# Fitting a helical minibinder to a PsbP domain protein

How can a small protein cover a surface where greasy side chains lie among polar groups and acidic residues? Burying nonpolar atoms is generally rewarding, but a polar group stripped of water needs a new partner. This is the problem posed by a site on the PsbP C-terminal domain-containing protein from Devosia sp. Root635.

Target sequence: MENRAMTPARLTAVILFSVLATADGYAAPFQDPRSGIRVDVGDAYAIASEPVAGQPDASMIFINPRDTRHPFVPDSQTPMCVFTQWPDADFASMTQAEIDADAPNWPADIVADMAGTAALESAAPFEHQGLAGMEVVTRLTQSVTNEDYLVFFALATPAGRASLACAATDETLADALPVYRRVRDGITLPQ

The binder has 63 residues and lays two helices across the site.

Starting sequence: MKPFLSREEAERLYKVFLKAFDDDVDFSDLDEEEVQLFYEFLNLILWFHDNIFSKSIKKRREK

A model of the two together, with the target as the first chain:
Amino acid sequence: MENRAMTPARLTAVILFSVLATADGYAAPFQDPRSGIRVDVGDAYAIASEPVAGQPDASMIFINPRDTRHPFVPDSQTPMCVFTQWPDADFASMTQAEIDADAPNWPADIVADMAGTAALESAAPFEHQGLAGMEVVTRLTQSVTNEDYLVFFALATPAGRASLACAATDETLADALPVYRRVRDGITLPQ
Amino acid sequence: MKPFLSREEAERLYKVFLKAFDDDVDFSDLDEEEVQLFYEFLNLILWFHDNIFSKSIKKRREK
């Protein structure tokens, strides 16, 4: 008597789900090959990185939502945020602990150097990758486009000084800050 | 103070920015006023970046 029973191998045909990690993301996080800086802010954003002429080790990274102008500054043709990182010989001679202890002074440095161009609206410490940083909101005396504020997230390491700069208006600052803090959190500096 | 970027470099960076967020951008007729505002904005950002850190560190370390 010949039986045509299904073999266990037919019933247990293995379906590999090895693509789940790639299926959940649009692409690997952006990585700037010059600086090693990584930007993981999701696929709703376009990321572009370029060297700065005359600054061979510097990086400038533009971050903006895809297919739209600045979401928080009306009629602006500028990027939502610009990340800048430069080598700095003074920081290169310091430990991270010394740099972190210096961070609380940076809001006062901005006010002292930019008097007449901008005023300090607020300053708040944050921690990122174990680094001490300062969130600094400045109110501009004169806008370049329609912005009233520049928001800076400042960090430094022995590898250099870094800032994420984002613009907002009187009407949008409160809504923009949580978004800008999430962009900051998506940036990874090399250690 | 000398600007951090030339006008020519700012125009190049503006094209990079536009290409990254607008798939349909046409570079043959860039708005010169938009390039000028982009130039001024980037130089302002870079002046802030330079001033956040460097002056105060020099003062503190000189003591």

All structures and changes in binding described here are computational predictions, not measured results. Each design is made from, and compared with, the template, meaning the best sequence so far. Edited residues always belong to the binder.

## 1. F17→G, E40→Q, L44→I and R61→S

In helix 1, F17 rests against target F62, N64, T78 and P79. In helix 2, E40 grazes target V144, L44 meets target L150, and R61 hydrogen-bonds to target S93 while touching M94.

The calculation strongly disfavors this design and gives no reliable bound arrangement. Glycine removes a well-packed ring and tends to loosen helices, making it a plausible cause, though the other edits may contribute.

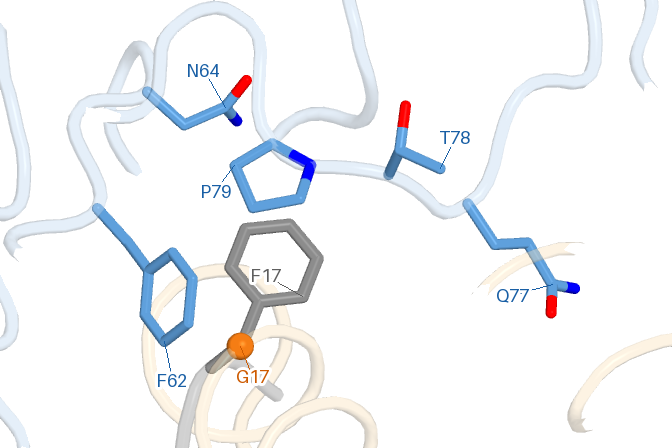
F17→G beside target F62, N64, T78 and P79, with the old side chain gray, the new one orange and target residues blue. Throughout, dashed lines are the polar contacts of just the one model drawn; the text counts only contacts that most of the models share.

## 2. R12→Q, I45→F, L46→I and F48→R

R12, in helix 1, forms a salt bridge with target E50. Along helix 2, I45 touches target L150 and A165, L46 meets target M60, T84 and W86, and F48 sits among target I110, M114, L140, F152 and their neighbors.

Predicted binding is far worse, and the new contacts cannot be placed with confidence. Burying arginine's charge in nonpolar surroundings is probably costly, but its effect is not isolated.

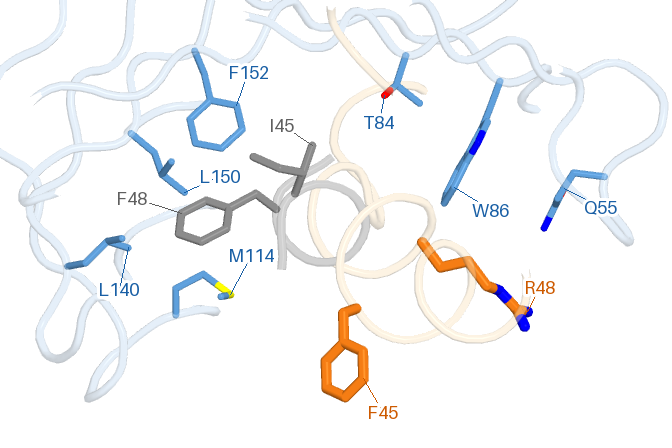
F48→R and I45→F, with the variant laid onto the earlier design's pose, near target W86, M114, L140, L150 and F152.

## 3. A20→M

A20, in helix 1, only just reaches target A46 and A48.

This design is expected to be a stronger binder and becomes the template. Methionine lies against target A46, I47, A48 and F62, so its long, flexible side chain probably fills space that alanine leaves open. That apparently outweighs losing binder F21's backbone hydrogen bond to target D67 and binder E34's salt bridge to target R69.

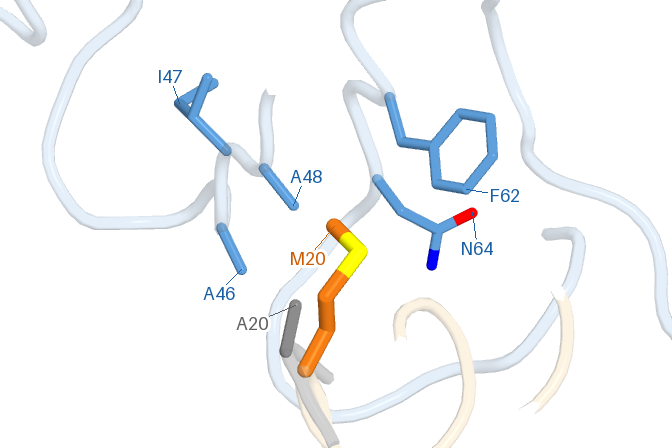
A20→M with target A46, I47, A48, F62 and N64.

## 4. F41→Q

F41, in helix 2, contacts target T78, L150 and A167.

Predicted binding is about the same, so the template stays. Glutamine keeps target T78 and trades the nonpolar partners for target E147. This position seems to border both kinds of surface, giving a polar side chain somewhere to go.

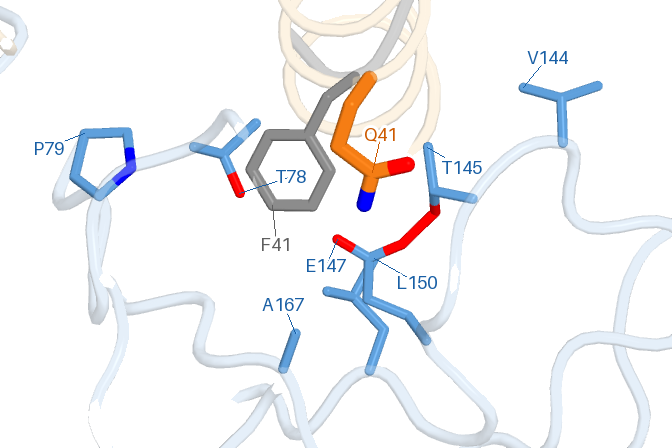
F41→Q with target T78, E147, L150 and A167.

## 5. E34→D and L37→M

Early in helix 2, E34 touches target Q77, and L37 leans on target V144 and T145.

The calculation shows no real preference, and neither edit is kept. Aspartate still reaches target Q77, while methionine retains target T145. Both edits preserve chemical character, which may be enough beside these loops.

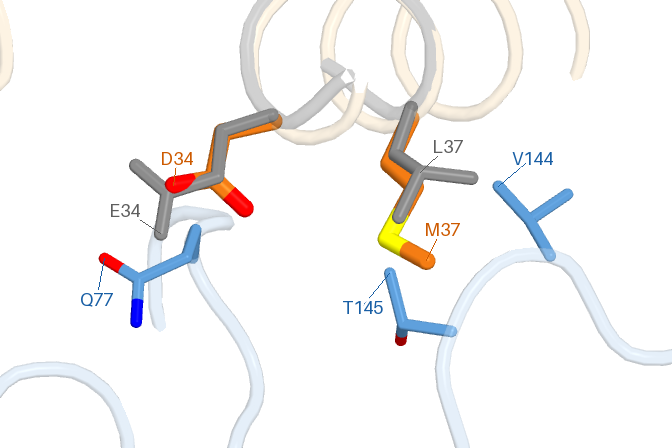
L37→M and E34→D with target Q77, V144 and T145.

## 6. Y14→W

Y14, in helix 1, lies against target Q77.

The design is expected to bind about as well as the template, which stands. Tryptophan only brushes target Q77, suggesting that the larger ring finds no extra surface to cover.

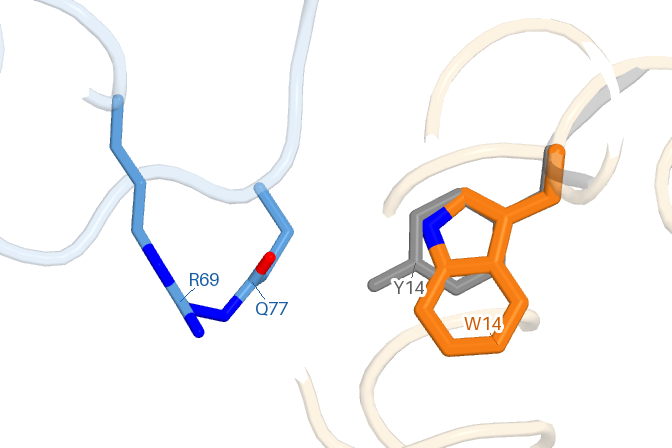
Y14→W with target R69 and Q77.

## 7. L5→I, F17→Y, L42→R and F53→L

L5, in the opening loop, skims target V52 and A53. F17 covers the patch around target F62 and P79. In helix 2, L42 meets target M60 and F62, and F53 nestles among target F91, W106, A154, L155, R161 and A162.

A much weaker binder is predicted, with no dependable model of the complex. Arginine may put charge against nonpolar surface, and leucine may underfill the space left by F53, but these explanations cannot be separated.

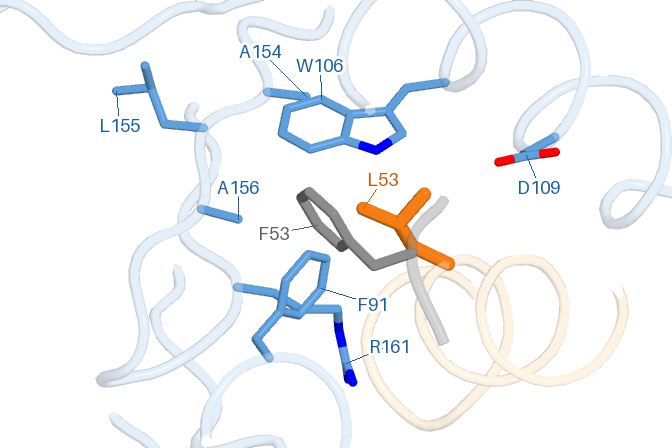
F53→L with target F91, W106, A154, L155 and R161.

## 8. F4→L, F17→Y, F38→Q and I52→F

F4, in the opening loop, touches target W86. From their respective helices, F17 and F38 share target F62, T78 and P79. Farther along helix 2, I52 contacts target W106, I110 and F152.

This combination is heavily disfavored by the calculation. Y17 gains a hydrogen bond to the backbone of target T78, but L4 and Q38 hardly reach the target, and F52 meets target I110 and D113. Lost nonpolar packing probably outweighs the new bond.

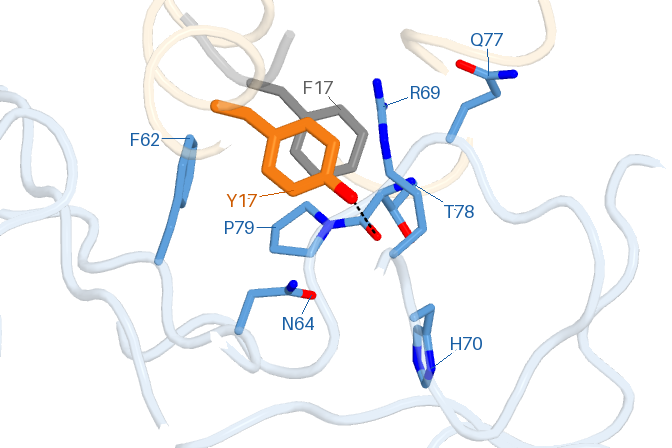
F17→Y, with the old binder laid onto the new pose, near target F62, N64, Q77, T78 and P79.

## 9. L18→I

L18, in helix 1, makes glancing contact with target R69.

Computed binding is essentially unchanged, and the edit is set aside. Isoleucine is just as peripheral, so moving the side chain's branch point seems to matter little.

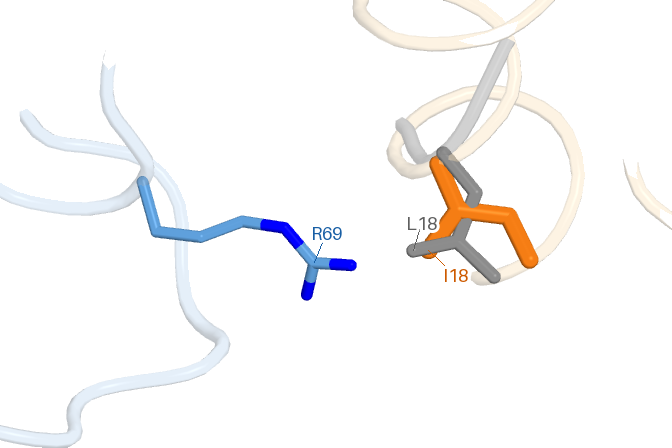
L18→I with target R69.

## 10. F17→R and F48→Q

F17 lies over the patch containing target F62 and P79, while F48 fills the hollow lined by target I110, M114, A118, T138, L140, L150 and F152.

The design is predicted to bind far worse. Arginine trades the ring's packing for a hydrogen bond to the backbone of target Q77, and glutamine retains only target M114 and F152. Polar side chains appear to be poor substitutes for one or both rings.

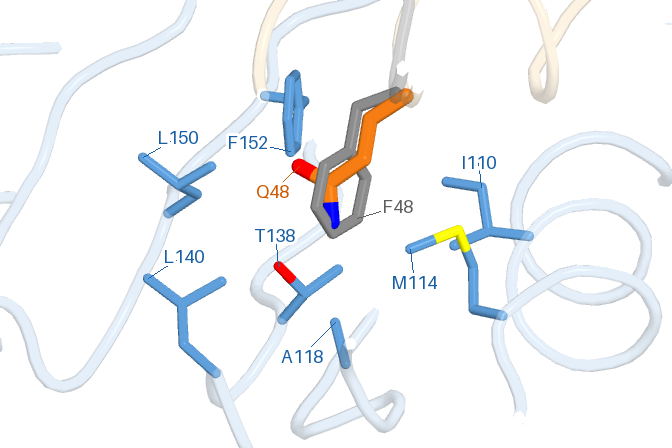
F48→Q with target I110, M114, L140, L150 and F152.

## 11. Y14→W, E34→A, F38→Y and S54→V

Y14 and E34 both touch target Q77, and F38 meets target F62, T78 and P79. S54, in helix 2, grazes target R161.

Expected binding is much weaker. W14 and A34 scarcely reach target Q77, and V54 rests on target R161. Y38 hydrogen-bonds to the backbone of target Q77 but leaves F62. Because Y14→W alone changes little, suspicion falls on the other edits, perhaps on the added hydroxyl drawing the Y38 ring away from target F62.

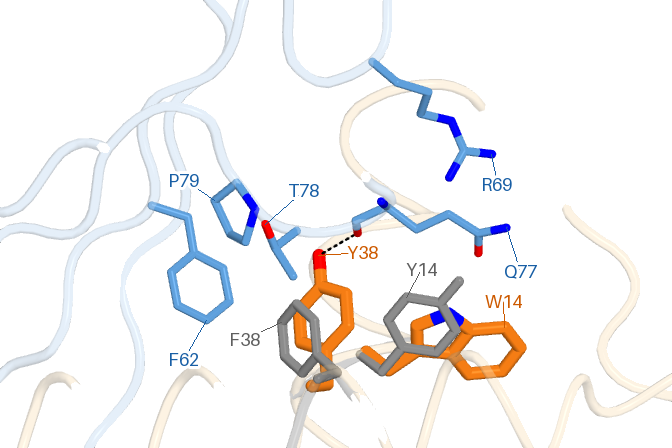
F38→Y and Y14→W with target F62, R69, Q77, T78 and P79.

## 12. F21→L and N51→A

F21, in helix 1, contacts target N64, R66, T68 and R69. N51, in helix 2, touches target D113.

The calculation favors this pair, and both edits join M20 in the template. Leucine keeps only target N64, while alanine meets target D113 and M114. Elsewhere, binder R12 gains a hydrogen bond to the backbone of target P51, although binder D50 and S56 lose hydrogen bonds. Alanine's preference for helices may help, but the contacts do not clearly explain the gain.

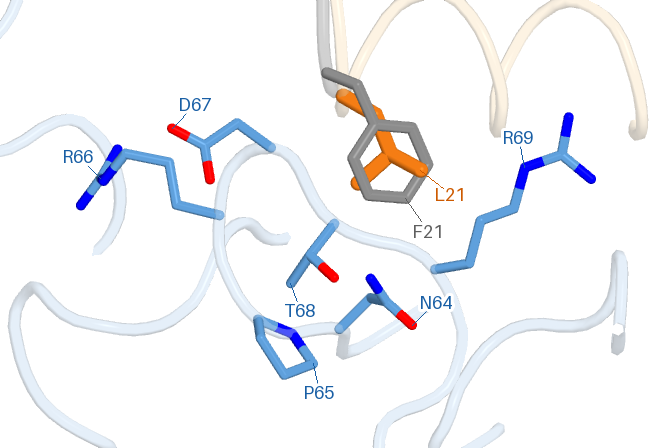
F21→L with target N64, R66, T68 and R69.

## 13. E34→A

E34 sits against target Q77 near the start of helix 2.

Predicted binding holds level, and the template keeps glutamate. Alanine still touches target Q77, so the charge seems dispensable. This also makes E34→A a less likely explanation for design 11.

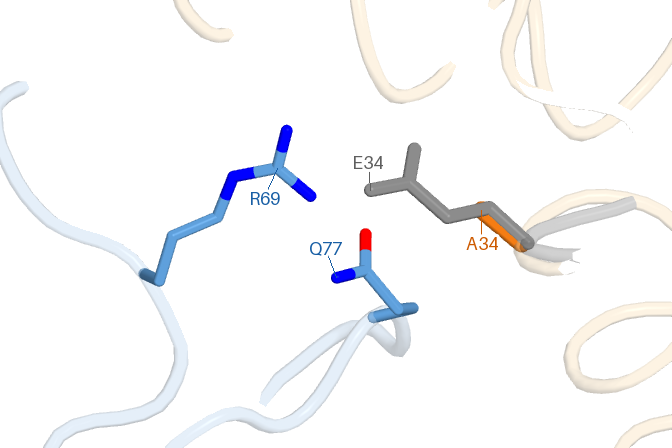
E34→A with target R69 and Q77.

## 14. V16→A, W47→K, I52→A and R60→H

V16, in helix 1, touches target E50. In helix 2, W47 meets target M114 and T117, I52 contacts target W106, I110, F152 and A154, and R60 forms salt bridges with target D102 and D109.

The design is predicted to bind better, and all four edits enter the template. A16, K47 and A52 retain target E50, M114 and I110, respectively. H60 settles against target D90 and M94 and hydrogen-bonds to target S93, while binder S56 gains hydrogen bonds to target D102 and W106. Less bulk may let the end of helix 2 seat differently, though no single edit can take the credit.

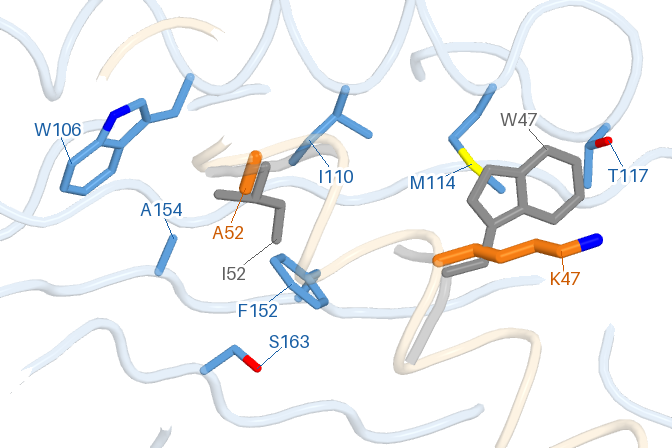
I52→A and W47→K with target W106, I110, M114, T117 and F152.

## 15. F53→D

F53 occupies the pocket formed by target F91, W106, A154, L155, R161 and A162.

A far weaker binder is expected, so the edit is dropped. Aspartate keeps only target F91 and R161. The binder also shifts, and distant binder residues E9 and R12 lose their polar bonds to the target. Even with an arginine nearby, a small charged group appears unable to replace the ring as an anchor.

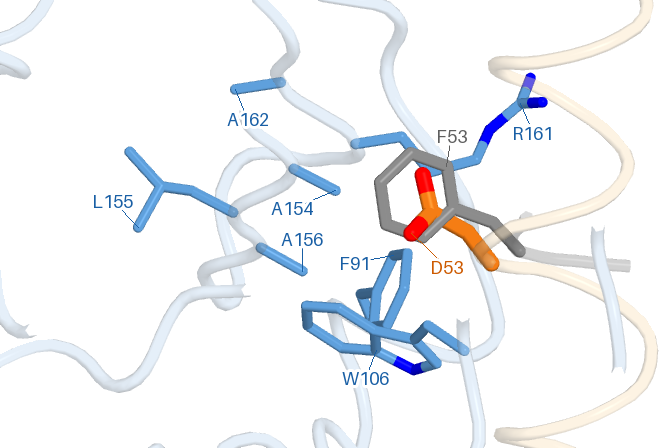
F53→D with target F91, W106, A154, L155 and R161.

## What this target wants

Design 14 is the best overall and is predicted to bind far better than the start. It carries V16→A, A20→M, F21→L, W47→K, N51→A, I52→A and R60→H.

Final sequence: MKPFLSREEAERLYKAFLKMLDDDVDFSDLDEEEVQLFYEFLNLILKFHDAAFSKSIKKHREK

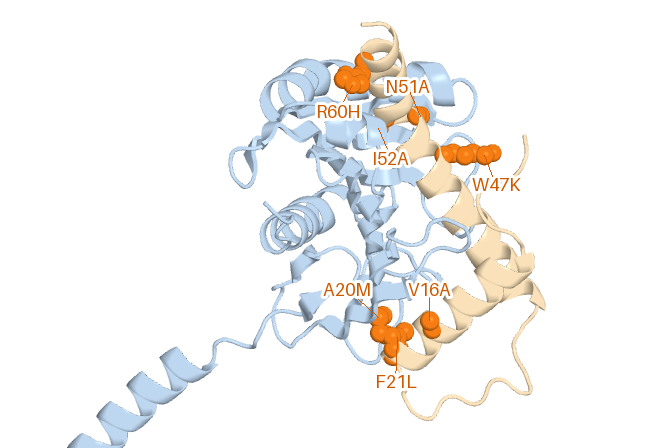
The whole final complex, with the target pale blue, the binder pale orange and side chains that differ from the start as orange spheres.

The predictions favor phenylalanine anchors: binder F17 and F38 over target F62 and P79, binder F48 beside target M114 and F152, and binder F53 against target F91 and W106. The evidence is direct for F53 and comes from combined edits for the others. The predictions also favor a long nonpolar side chain at binder position 20, reaching target A46 to A48.

Around these anchors, the favored binder keeps nonpolar L42, I45 and L46, has alanines at 51 and 52, and makes polar bonds through residues including R12, H49, S56 and H60. Binder positions 14, 18, 34, 37 and 41 accept the replacements tried without predicted gain. The calculations argue against putting charge on the nonpolar patches, removing an anchoring ring, or trading its packing for a hydrogen bond.